The target is the probable glycine cleavage system H protein from Nitrososphaerota.

Target sequence: MSEIQFTKEHEWVLMKDNIALVGITDFAQKQLGDIVSVELPSVGNEFKQNDAMAIIDSIKASSDIYCPLDGKVVAINEELLQNPELINKSPFESGWIVKLEPSNISQLENLMTEEEYKKLIGED

Starting nanobody, numbered sequentially along its chain: QLQLVESGGGLVQAGGSLRLSCTASGSTRVMGWFRQGPGKEREFVAVIVWSTGRTYYVDSVKGRFTISRDNAKNTLYLQMNSLKSEDTAVYYCAAGSVFERGRRYWGKGTRVTVSS

Computed backbone of the complex, before any changes:
Amino acid sequence: MSEIQFTKEHEWVLMKDNIALVGITDFAQKQLGDIVSVELPSVGNEFKQNDAMAIIDSIKASSDIYCPLDGKVVAINEELLQNPELINKSPFESGWIVKLEPSNISQLENLMTEEEYKKLIGED
Amino acid sequence: QLQLVESGGGLVQAGGSLRLSCTASGSTRVMGWFRQGPGKEREFVAVIVWSTGRTYYVDSVKGRFTISRDNAKNTLYLQMNSLKSEDTAVYYCAAGSVFERGRRYWGKGTRVTVSS
């Protein structure tokens, strides 16, 4: 099983078969509150690490979702267009946002481990 | 700057109806209504996603309030039916702009008073 990794902006990344699965953490969805809309990128879009690639709208705020790695979007979670609350209910599973094909795999070395992320959010 | 202009508040008897309006000066992504009752914090009432028309409501108003939009006029509506004294509040229009991410704009509010 691949080790899940994290960004300071509360995105999570899980590598599977050379594809990065990306979403937001349980901590992030709690901070946002009820999610009512998402704007997803298009399949084929290319992003650099830390580019804004998606928008989540909650009843409290709108928030950018940042791309965790240089790469190309190869899939989007279209279920979120009709059921954005999946991000609240299942942030690490059904609530995934995009799948990326990374162009610079060495960037994974700069992402946070689960232990480092727990320290960041005060759950160590 | 996105400007929001509200109207339609007033005094109404319990069981009555009011329709609130809010006109936006520019394009929005998500628009909605919040309210603040006497001695209470501002609370969510209803929201509409502008592009899709999907709506969300706080449980206490479901079945009584209807949020809607008129795309051509950039205008948001809240139809409030079967009003209760608990609905007494200042109602605020809120919107997120498509051009200024992360920023939410607020109207000045319109007062709704429901008398018994």
């Amino acid at each position: 099983m691949s080790e899940i990794q994290f960004t300071k902006e509360h995105e999570w990344v899980l590598m599977k078969d050379n594809i990065a699965l990306v979403g937001i953490t349980d901590f992030a969805q709690k901070q946002l509150g009820d999610i009512v809309s998402v704007e997803l990128p298009s399949v084929g879009n290319e992003f650099k690490q830390n580019d804004a690639m998606a928008i989540i709208d909650s009843i409290k705020a709108s928030s950018d979702i940042y791309c965790p790695l240089d790469g190309k979007v190869v899939a989007i979670n279209e279920e979120l267009l009709q059921n954005p609350e999946l991000i609240n209910k299942s942030p690490f599973e059904s609530g995934w946002i995009v799948k990326l094909e990374p162009s610079n795999i060495s960037q994974l070395e700069n992402l946070m481990t689960e232990e480092e992320y727990k320290k960041l959010i005060g759950e160590d | 700057q996105l400007q929001l202009v509200e109207s339609g508040g007033g005094l109404v008897q319990a069981g009555g109806s009011l329709r609130l309006s809010c006109t936006a000066s520019g394009s929005t992504r998500v628009m909605g209504w919040f309210r603040q009752g006497p001695g209470k914090e501002r609370e969510f009432v209803a929201v509409i996603v502008w592009s899709t028309g999907r709506t969300y409501y706080v449980d206490s108003v479901k079945g009584r309030f209807t949020i809607s939009r008129d795309n051509a006029k950039n205008t948001l509506y809240l139809q409030m039916n079967s009003l209760k004294s608990e609905d007494t509040a200042v109602y605020y229009c809120a919107a997120g702009s498509v051009f200024e991410r992360g920023r939410r704009y607020w109207g000045k509010g319109t007062r709704v008073t429901v008398s018994s």

Every structure here, and every gain or loss in binding, is a computational estimate rather than a measurement.

## Mutant 1: Y56R and R104V

The first template is the starting nanobody, whose placement on the target is too uncertain to assign contacts. Y56R trades an aromatic ring for a positive charge at the end of the second binding loop, CDR2. R104V replaces a long, charged side chain with a short, nonpolar one in the third loop, CDR3.

With these mutations, predicted binding weakens, and the template stays. The mutant has no reliable placement either, so contacts cannot explain the loss.

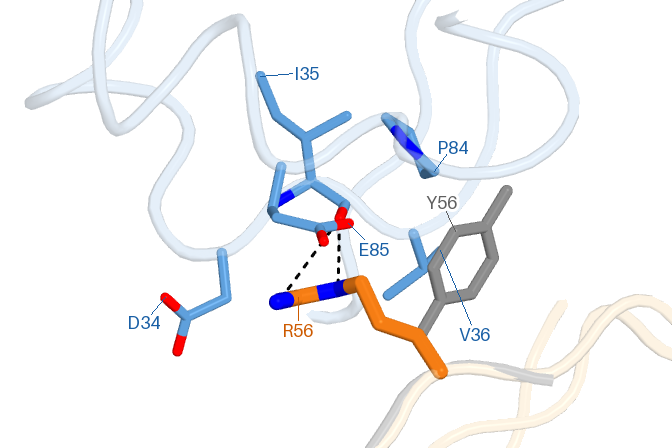
Y56R near target D34, V36 and E85, with the template laid onto the mutant's pose, the old side chain gray, the new one orange and target residues blue. In every panel, a dashed line is a polar contact in that particular model; the text follows the consensus of the predictions, so the two can differ.

## Mutant 2: V30Y and R101W

V30Y enlarges a small side chain in the binder's first loop, CDR1, and R101W exchanges a CDR3 charge for a broad indole ring.

The pair is a probable impairment in the prediction and is dropped. Aromatic rings can bury considerable surface, but these produce no settled complex.

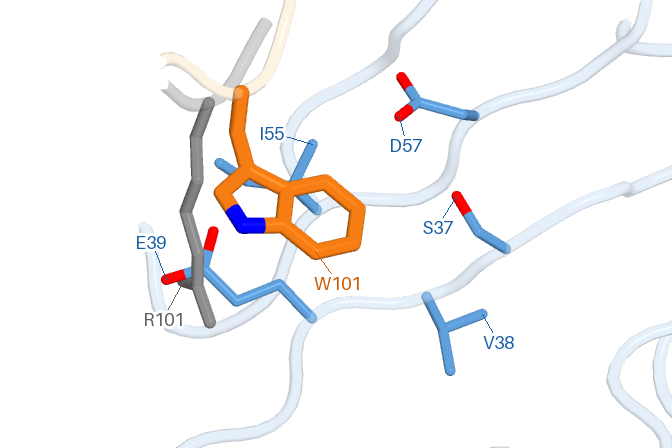
R101W near target E39, I55 and D57, with the template laid onto the mutant's pose.

## Mutant 3: V49Y and Y56V

V49Y and Y56V exchange a valine and a tyrosine across the binder's CDR2, relocating a ring without altering the overall composition.

The binder is now expected to bind the target less readily. Its position remains unresolved, and either the added bulk at 49 or the missing ring at 56 could be responsible.

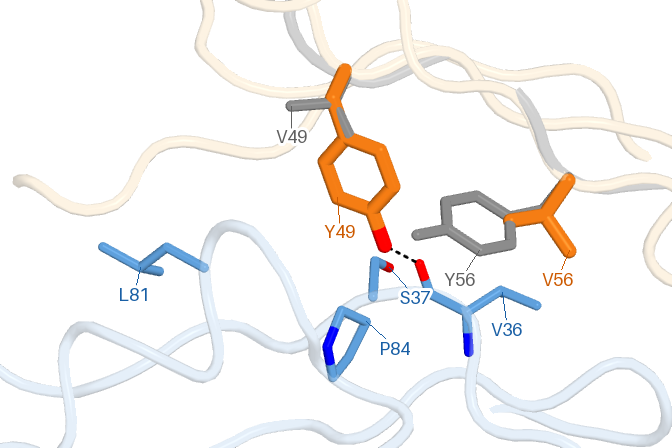
V49Y and Y56V near target V36, S37 and P84, with the template superimposed on the mutant's pose.

## Mutant 4: Y56W and G102Q

Y56W keeps binder position 56 aromatic but enlarges the ring and removes the hydroxyl. G102Q puts a polar side chain on a CDR3 glycine.

Together they make the nanobody bind worse in the prediction, with no dependable contacts. Glycine allows backbone shapes that other residues resist, so replacing it may restrict the loop.

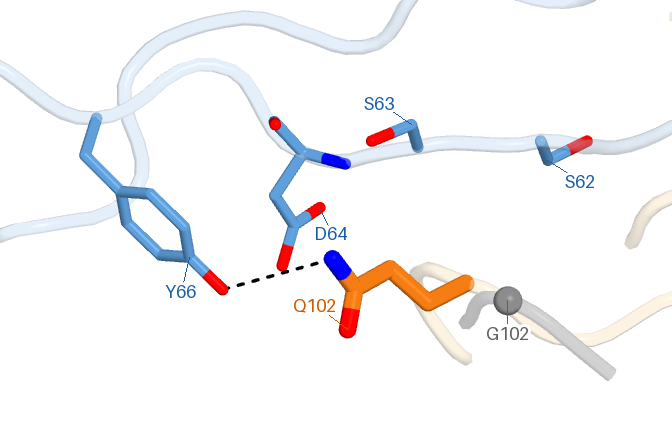
G102Q beside target S62, S63, D64 and Y66.

## Mutant 5: V30K and V47W

Two binder valines change: V30K adds a flexible, positive side chain to CDR1, and V47W adds a large ring at the start of CDR2.

With this pair, computed binding declines, so both valines stay. No clear binding geometry emerges to separate the effect of charge from that of size.

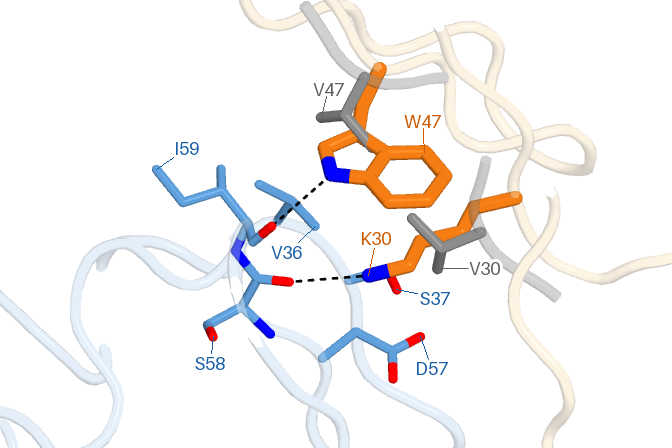
V30K and V47W near target V36, D57 and I59.

## Mutant 6: R54N and G102D

R54N removes a positive charge from the binder's CDR2, while G102D adds a negative one to CDR3.

The predicted effect on the target is an impairment of binding. The target is acidic overall, so a more negative binder may suit it less, though there are no trustworthy contacts to support this.

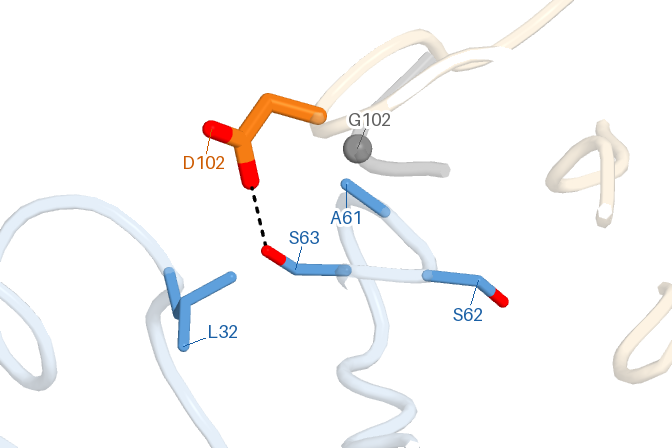
G102D near target L32, A61, S62 and S63, with the template laid onto the mutant's pose.

## Mutant 7: R54S and R104H

R54S shortens a binder arginine to a small, polar serine. R104H replaces another with a compact, mostly neutral ring.

This mutant is modelled as binding less readily than the template. It finds no definite position on the target, leaving the cause open.

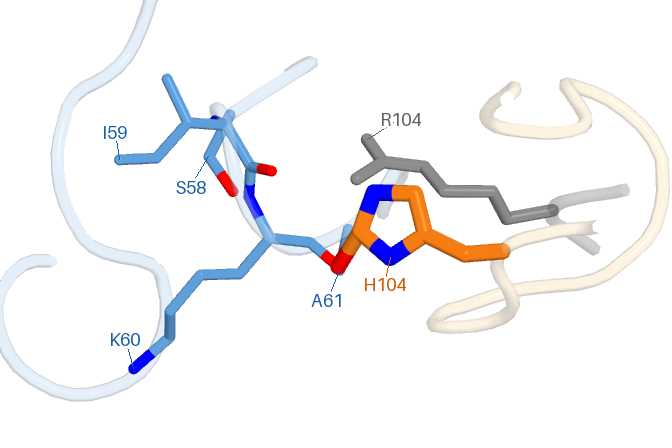
R104H beside target S58, I59, K60 and A61.

## Mutant 8: R54S and G102F

R54S now comes with G102F, which puts a bulky, hydrophobic ring where the binder's CDR3 has no side chain.

The combination makes predicted binding worse, again without a reliable complex. Glutamine, aspartate and phenylalanine at 102 have all appeared in losing mutants. This hints that glycine matters, although each had a companion mutation.

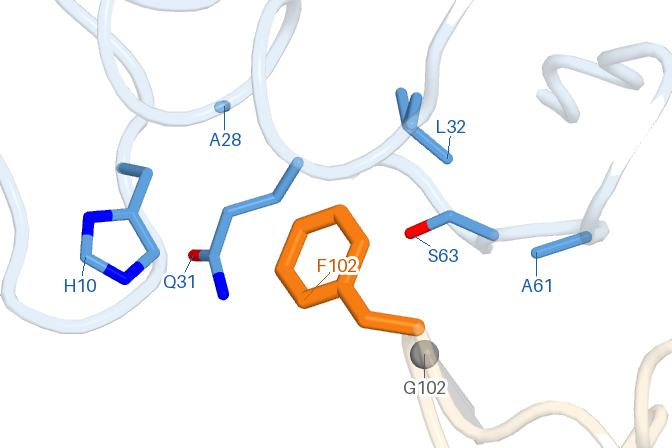
G102F near target H10, Q31 and L32, with the template superimposed on the mutant's pose.

## Mutant 9: R29S and R104Y

R29S removes length and charge from the binder's CDR1. R104Y gives CDR3 an aromatic ring tipped with a hydroxyl.

With both in place, modelled binding weakens. The placement is uncertain, and a paired result cannot show whether both mutations hurt or one masks a benefit from the other.

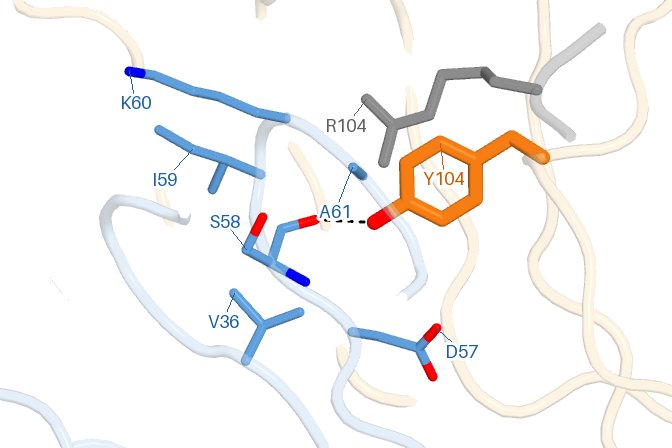
R104Y near target S58, I59, K60 and A61.

## Mutant 10: R29L and R104W

The same two binder arginines become more hydrophobic residues, through R29L and R104W.

The computed verdict is a probable impairment, with no firm contacts to explain it. Leucine and tryptophan generally pay off when they can be buried, and neither can form arginine's salt bridges.

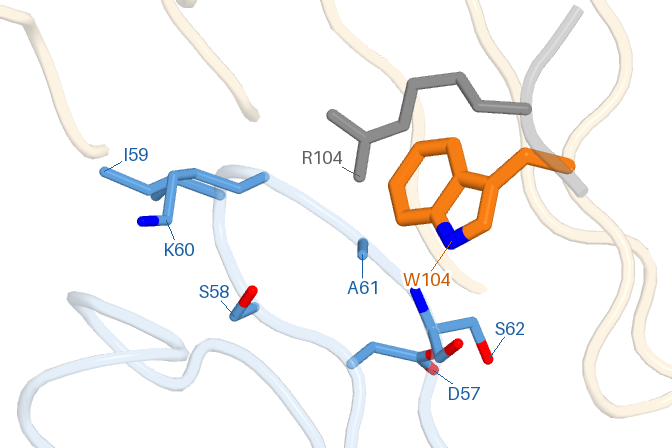
R104W beside the target stretch from D57 to S62.

## Mutant 11: R54Y and R104W

R104W is paired with R54Y, placing rings in the binder's CDR2 and CDR3 while leaving R29 intact.

The binder is predicted to engage the target less readily, and its orientation stays unclear. Keeping R29 is thus not enough to make this tryptophan-bearing mutant competitive.

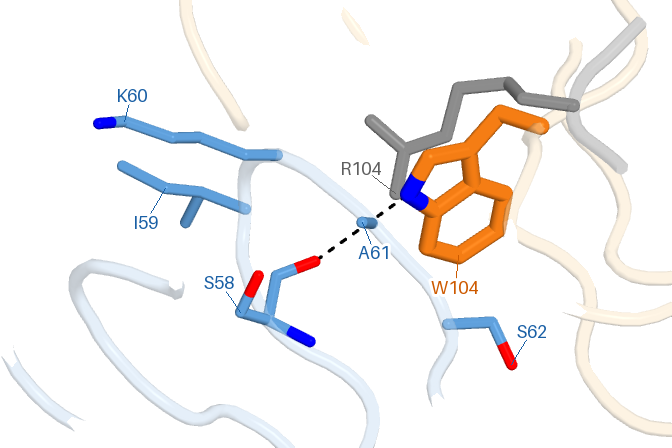
R104W near target I59, K60, A61 and S62.

## Mutant 12: R54H and Y56W

R54H and Y56W put a histidine and a tryptophan close together at the end of the binder's CDR2.

These make it a worse binder in the prediction, with no well-defined interface. Every replacement of Y56 so far belongs to a losing pair, even those that keep an aromatic ring, but none tests that position alone.

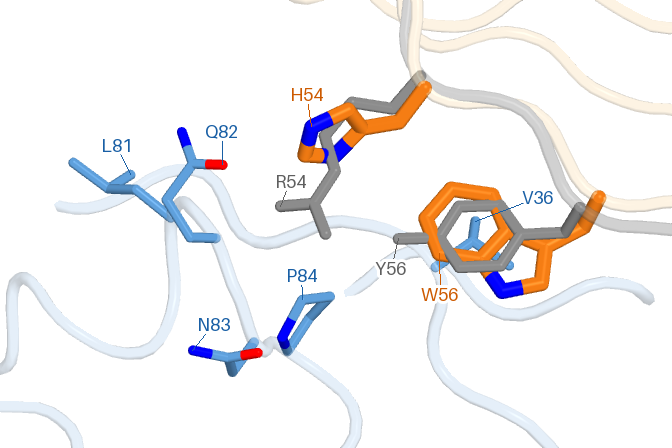
Y56W and R54H near target V36, L81 and P84.

## Mutant 13: R29Y and V30I

Both mutations fall in the binder's CDR1. R29Y trades charge for a ring, and V30I lengthens a branched side chain by one carbon.

With these changes, expected binding falls. R29Y is the more drastic change chemically, but without a dependable structure the loss cannot be assigned to it.

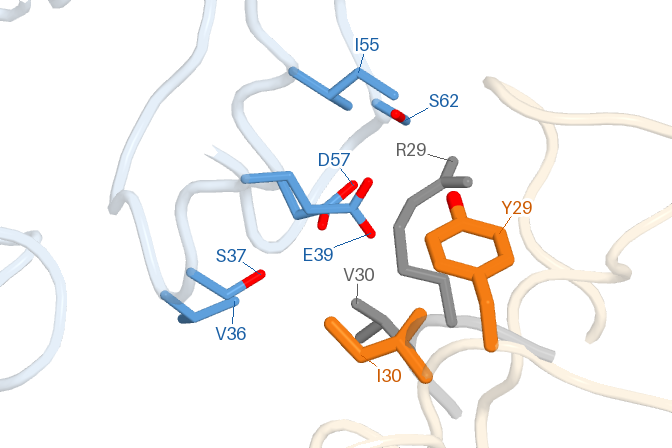
R29Y and V30I near target E39, I55 and D57.

## Mutant 14: R29K and R101K

R29K and R101K preserve the binder's charge, replacing each flat guanidinium group with a compact amine.

The prediction points to impaired binding and gives no secure contacts. Since net charge is unchanged, arginine's reach or its ability to donate several hydrogen bonds may matter at one or both positions.

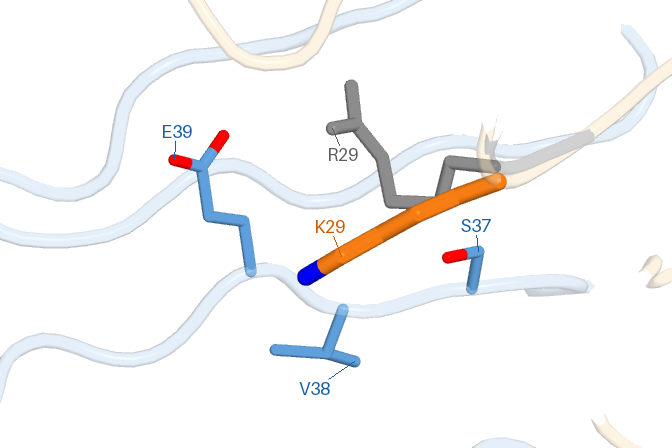
R29K near target S37, V38 and E39, with the template laid onto the mutant's pose.

## Mutant 15: R29L and G102K

R29L takes a positive charge out of the binder's CDR1, and G102K adds one to CDR3.

The mutant is computed to bind less readily, so the starting nanobody remains the template. Its contacts are unresolved, but the result again suggests that net charge alone does not decide the outcome.

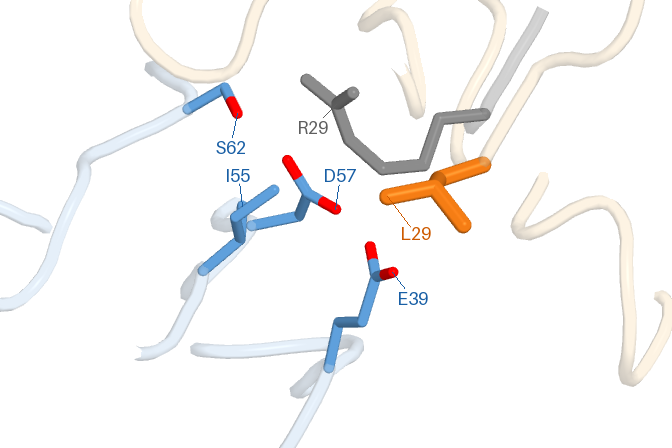
R29L near target E39, I55, D57 and S62.

## Mutant 16: R54S and R104Y

R54S in CDR2 and R104Y in CDR3, each seen before with other partners, now come together. Neither binder arginine has assignable contacts in the template.

The pair makes the nanobody bind better in the prediction, and this mutant becomes the template. It also takes up a defined position. Binder Y104 lies against target K60, A61 and S62 and forms a hydrogen bond with the backbone of target S58. Binder S54 makes no consistent contact.

Mutant 7 differs only in having histidine at 104, so tyrosine is preferred there in this background, plausibly because it combines a broad packing surface with a hydrogen bond. Mutant 9 also has Y104, but keeps R54 and loses R29. Binder R29 now hydrogen-bonds to target S62, so its absence may explain that earlier loss, though an indirect benefit from R54S is also possible.

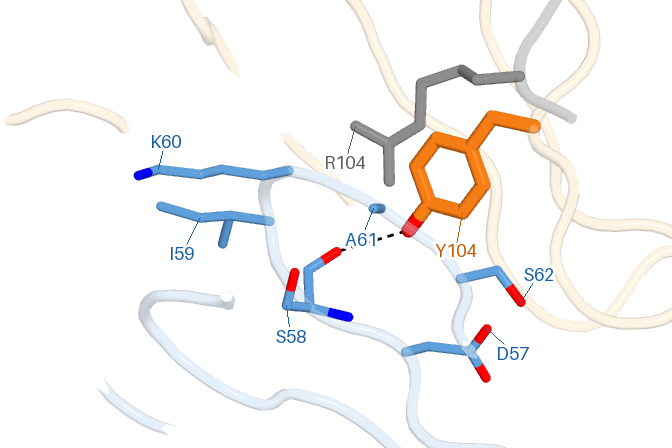
R104Y beside target S58, K60, A61 and S62.

## Mutant 17: R101N and Y104I

R101N shortens and neutralizes a binder arginine that forms a salt bridge with target E39 and rests against target A52, I55 and D64. Y104I removes the tyrosine that covers target K60 to S62 and bonds to the S58 backbone.

With these mutations, predicted binding weakens sharply, and the template is kept. The mutant no longer has a reliable placement. Asparagine cannot form the salt bridge and isoleucine has neither ring nor hydroxyl, so two anchors may be lost at once, in unknown proportion.

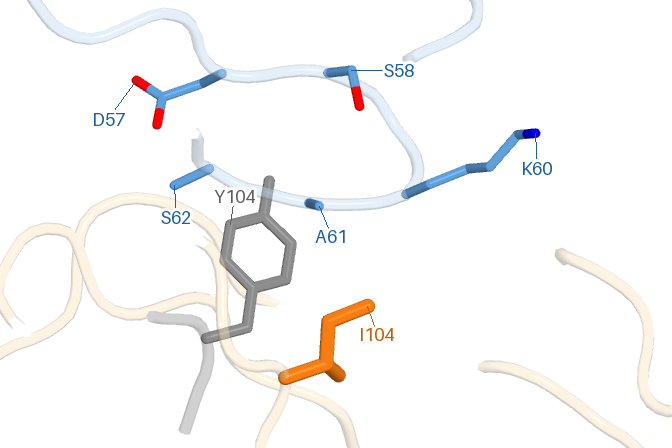
Y104I near target S58, K60, A61 and S62.

## Mutant 18: Y56M and G102F

Y56M puts a flexible chain in place of the binder ring that leans on target V36. G102F enlarges a glycine that only grazes target S62, S63 and D64.

The predicted result is a severe impairment, and the template stands. The defined binding geometry disappears. A glycine this close to a target strand may leave little room for any side chain, which fits all the replacements tried at 102. Poorer packing on target V36 could also contribute.

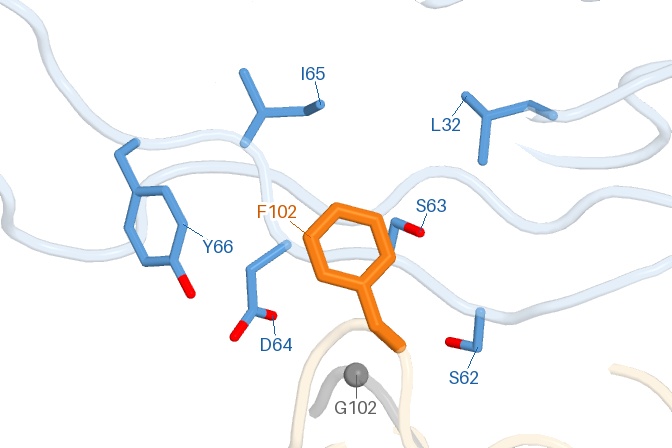
G102F near target S62, S63, D64 and Y66, with the mutant laid onto the template's pose.

## Mutant 19: G96L and R103G

G96L adds a hydrophobic side chain at a binder CDR3 position with no persistent target contact. R103G removes an arginine in the same loop that just brushes target S62.

The binder is now predicted to bind far more readily, and both mutations are kept. Binder L96 packs against target A61, while G103 lightly touches target K60 and A61. Leucine suits alanine's small nonpolar surface, and the new glycine may let the loop settle differently, but neither mutation is tested alone.

Contacts also shift elsewhere. Binder R29 gives up its hydrogen bond to target S62, gaining a salt bridge with E39 and packing against D57. Binder Y56 gains a hydrogen bond to the backbone of target V36. Binder Y104 loses its contacts with target A61 and the S58 backbone, and in this complex bonds to the I59 backbone. The gain may therefore come from an adjustment of the whole interface.

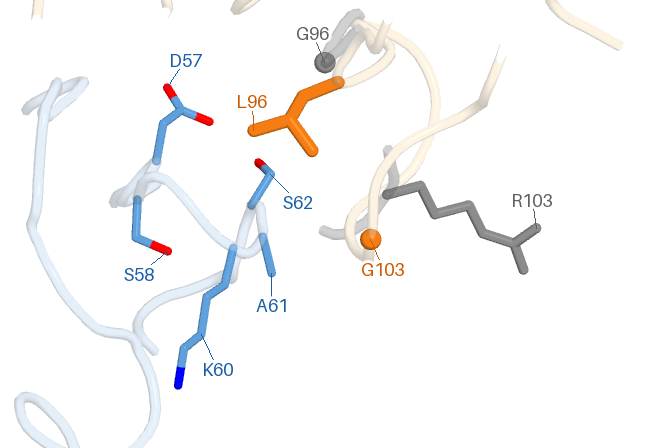
G96L and R103G near target K60, A61 and S62.

## What this target wants

The best design overall is mutant 19, which carries R54S, G96L, R103G and R104Y. It is predicted to bind far better than the starting nanobody, with a confidently modelled interface.

Final sequence: QLQLVESGGGLVQAGGSLRLSCTASGSTRVMGWFRQGPGKEREFVAVIVWSTGSTYYVDSVKGRFTISRDNAKNTLYLQMNSLKSEDTAVYYCAALSVFERGGYYWGKGTRVTVSS

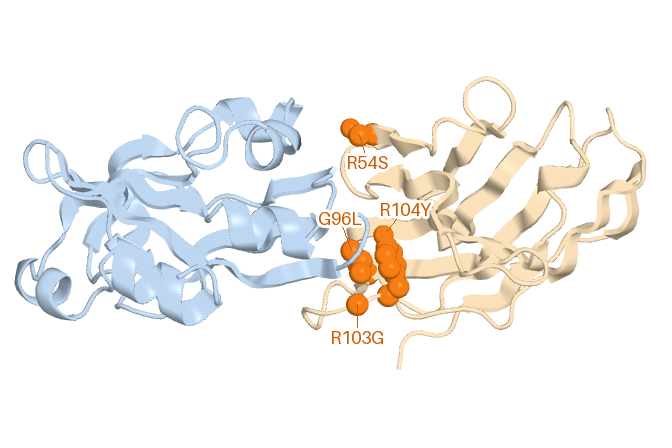
The whole final complex, with the target pale blue, the binder pale orange and side chains that differ from the start as orange spheres.

The predictions favor arginines facing the target's acidic strand residues. In the final complex, binder R29 forms salt bridges with target E39 and D57, and binder R101 pairs with target D64. Both also pack against target I55, so their length appears useful along with their charge.

Around these charges, the predictions favor nonpolar and aromatic packing. Binder L96 covers target A61, binder F44 meets target I59, binder V49 rests on target V36 and S37, and binder V30 lies against target D57. The binder's tyrosines combine packing with hydrogen bonds to the target backbone, Y56 at V36 and Y104 at the loop formed by I59 and K60.

Small residues are favored where CDR3 approaches the target strand. Binder G102 makes a backbone-to-backbone hydrogen bond with target S62, and the best design has a second glycine beside it at 103. It also has serine at 54, with no evident role in contact.

The predictions argue against adding a side chain at binder position 102, replacing R29 or R101 (even with a pair of lysines), or exchanging the tyrosines at 56 and 104. Because every mutant changes two residues, these cautions are strongest where the modelled contacts support them.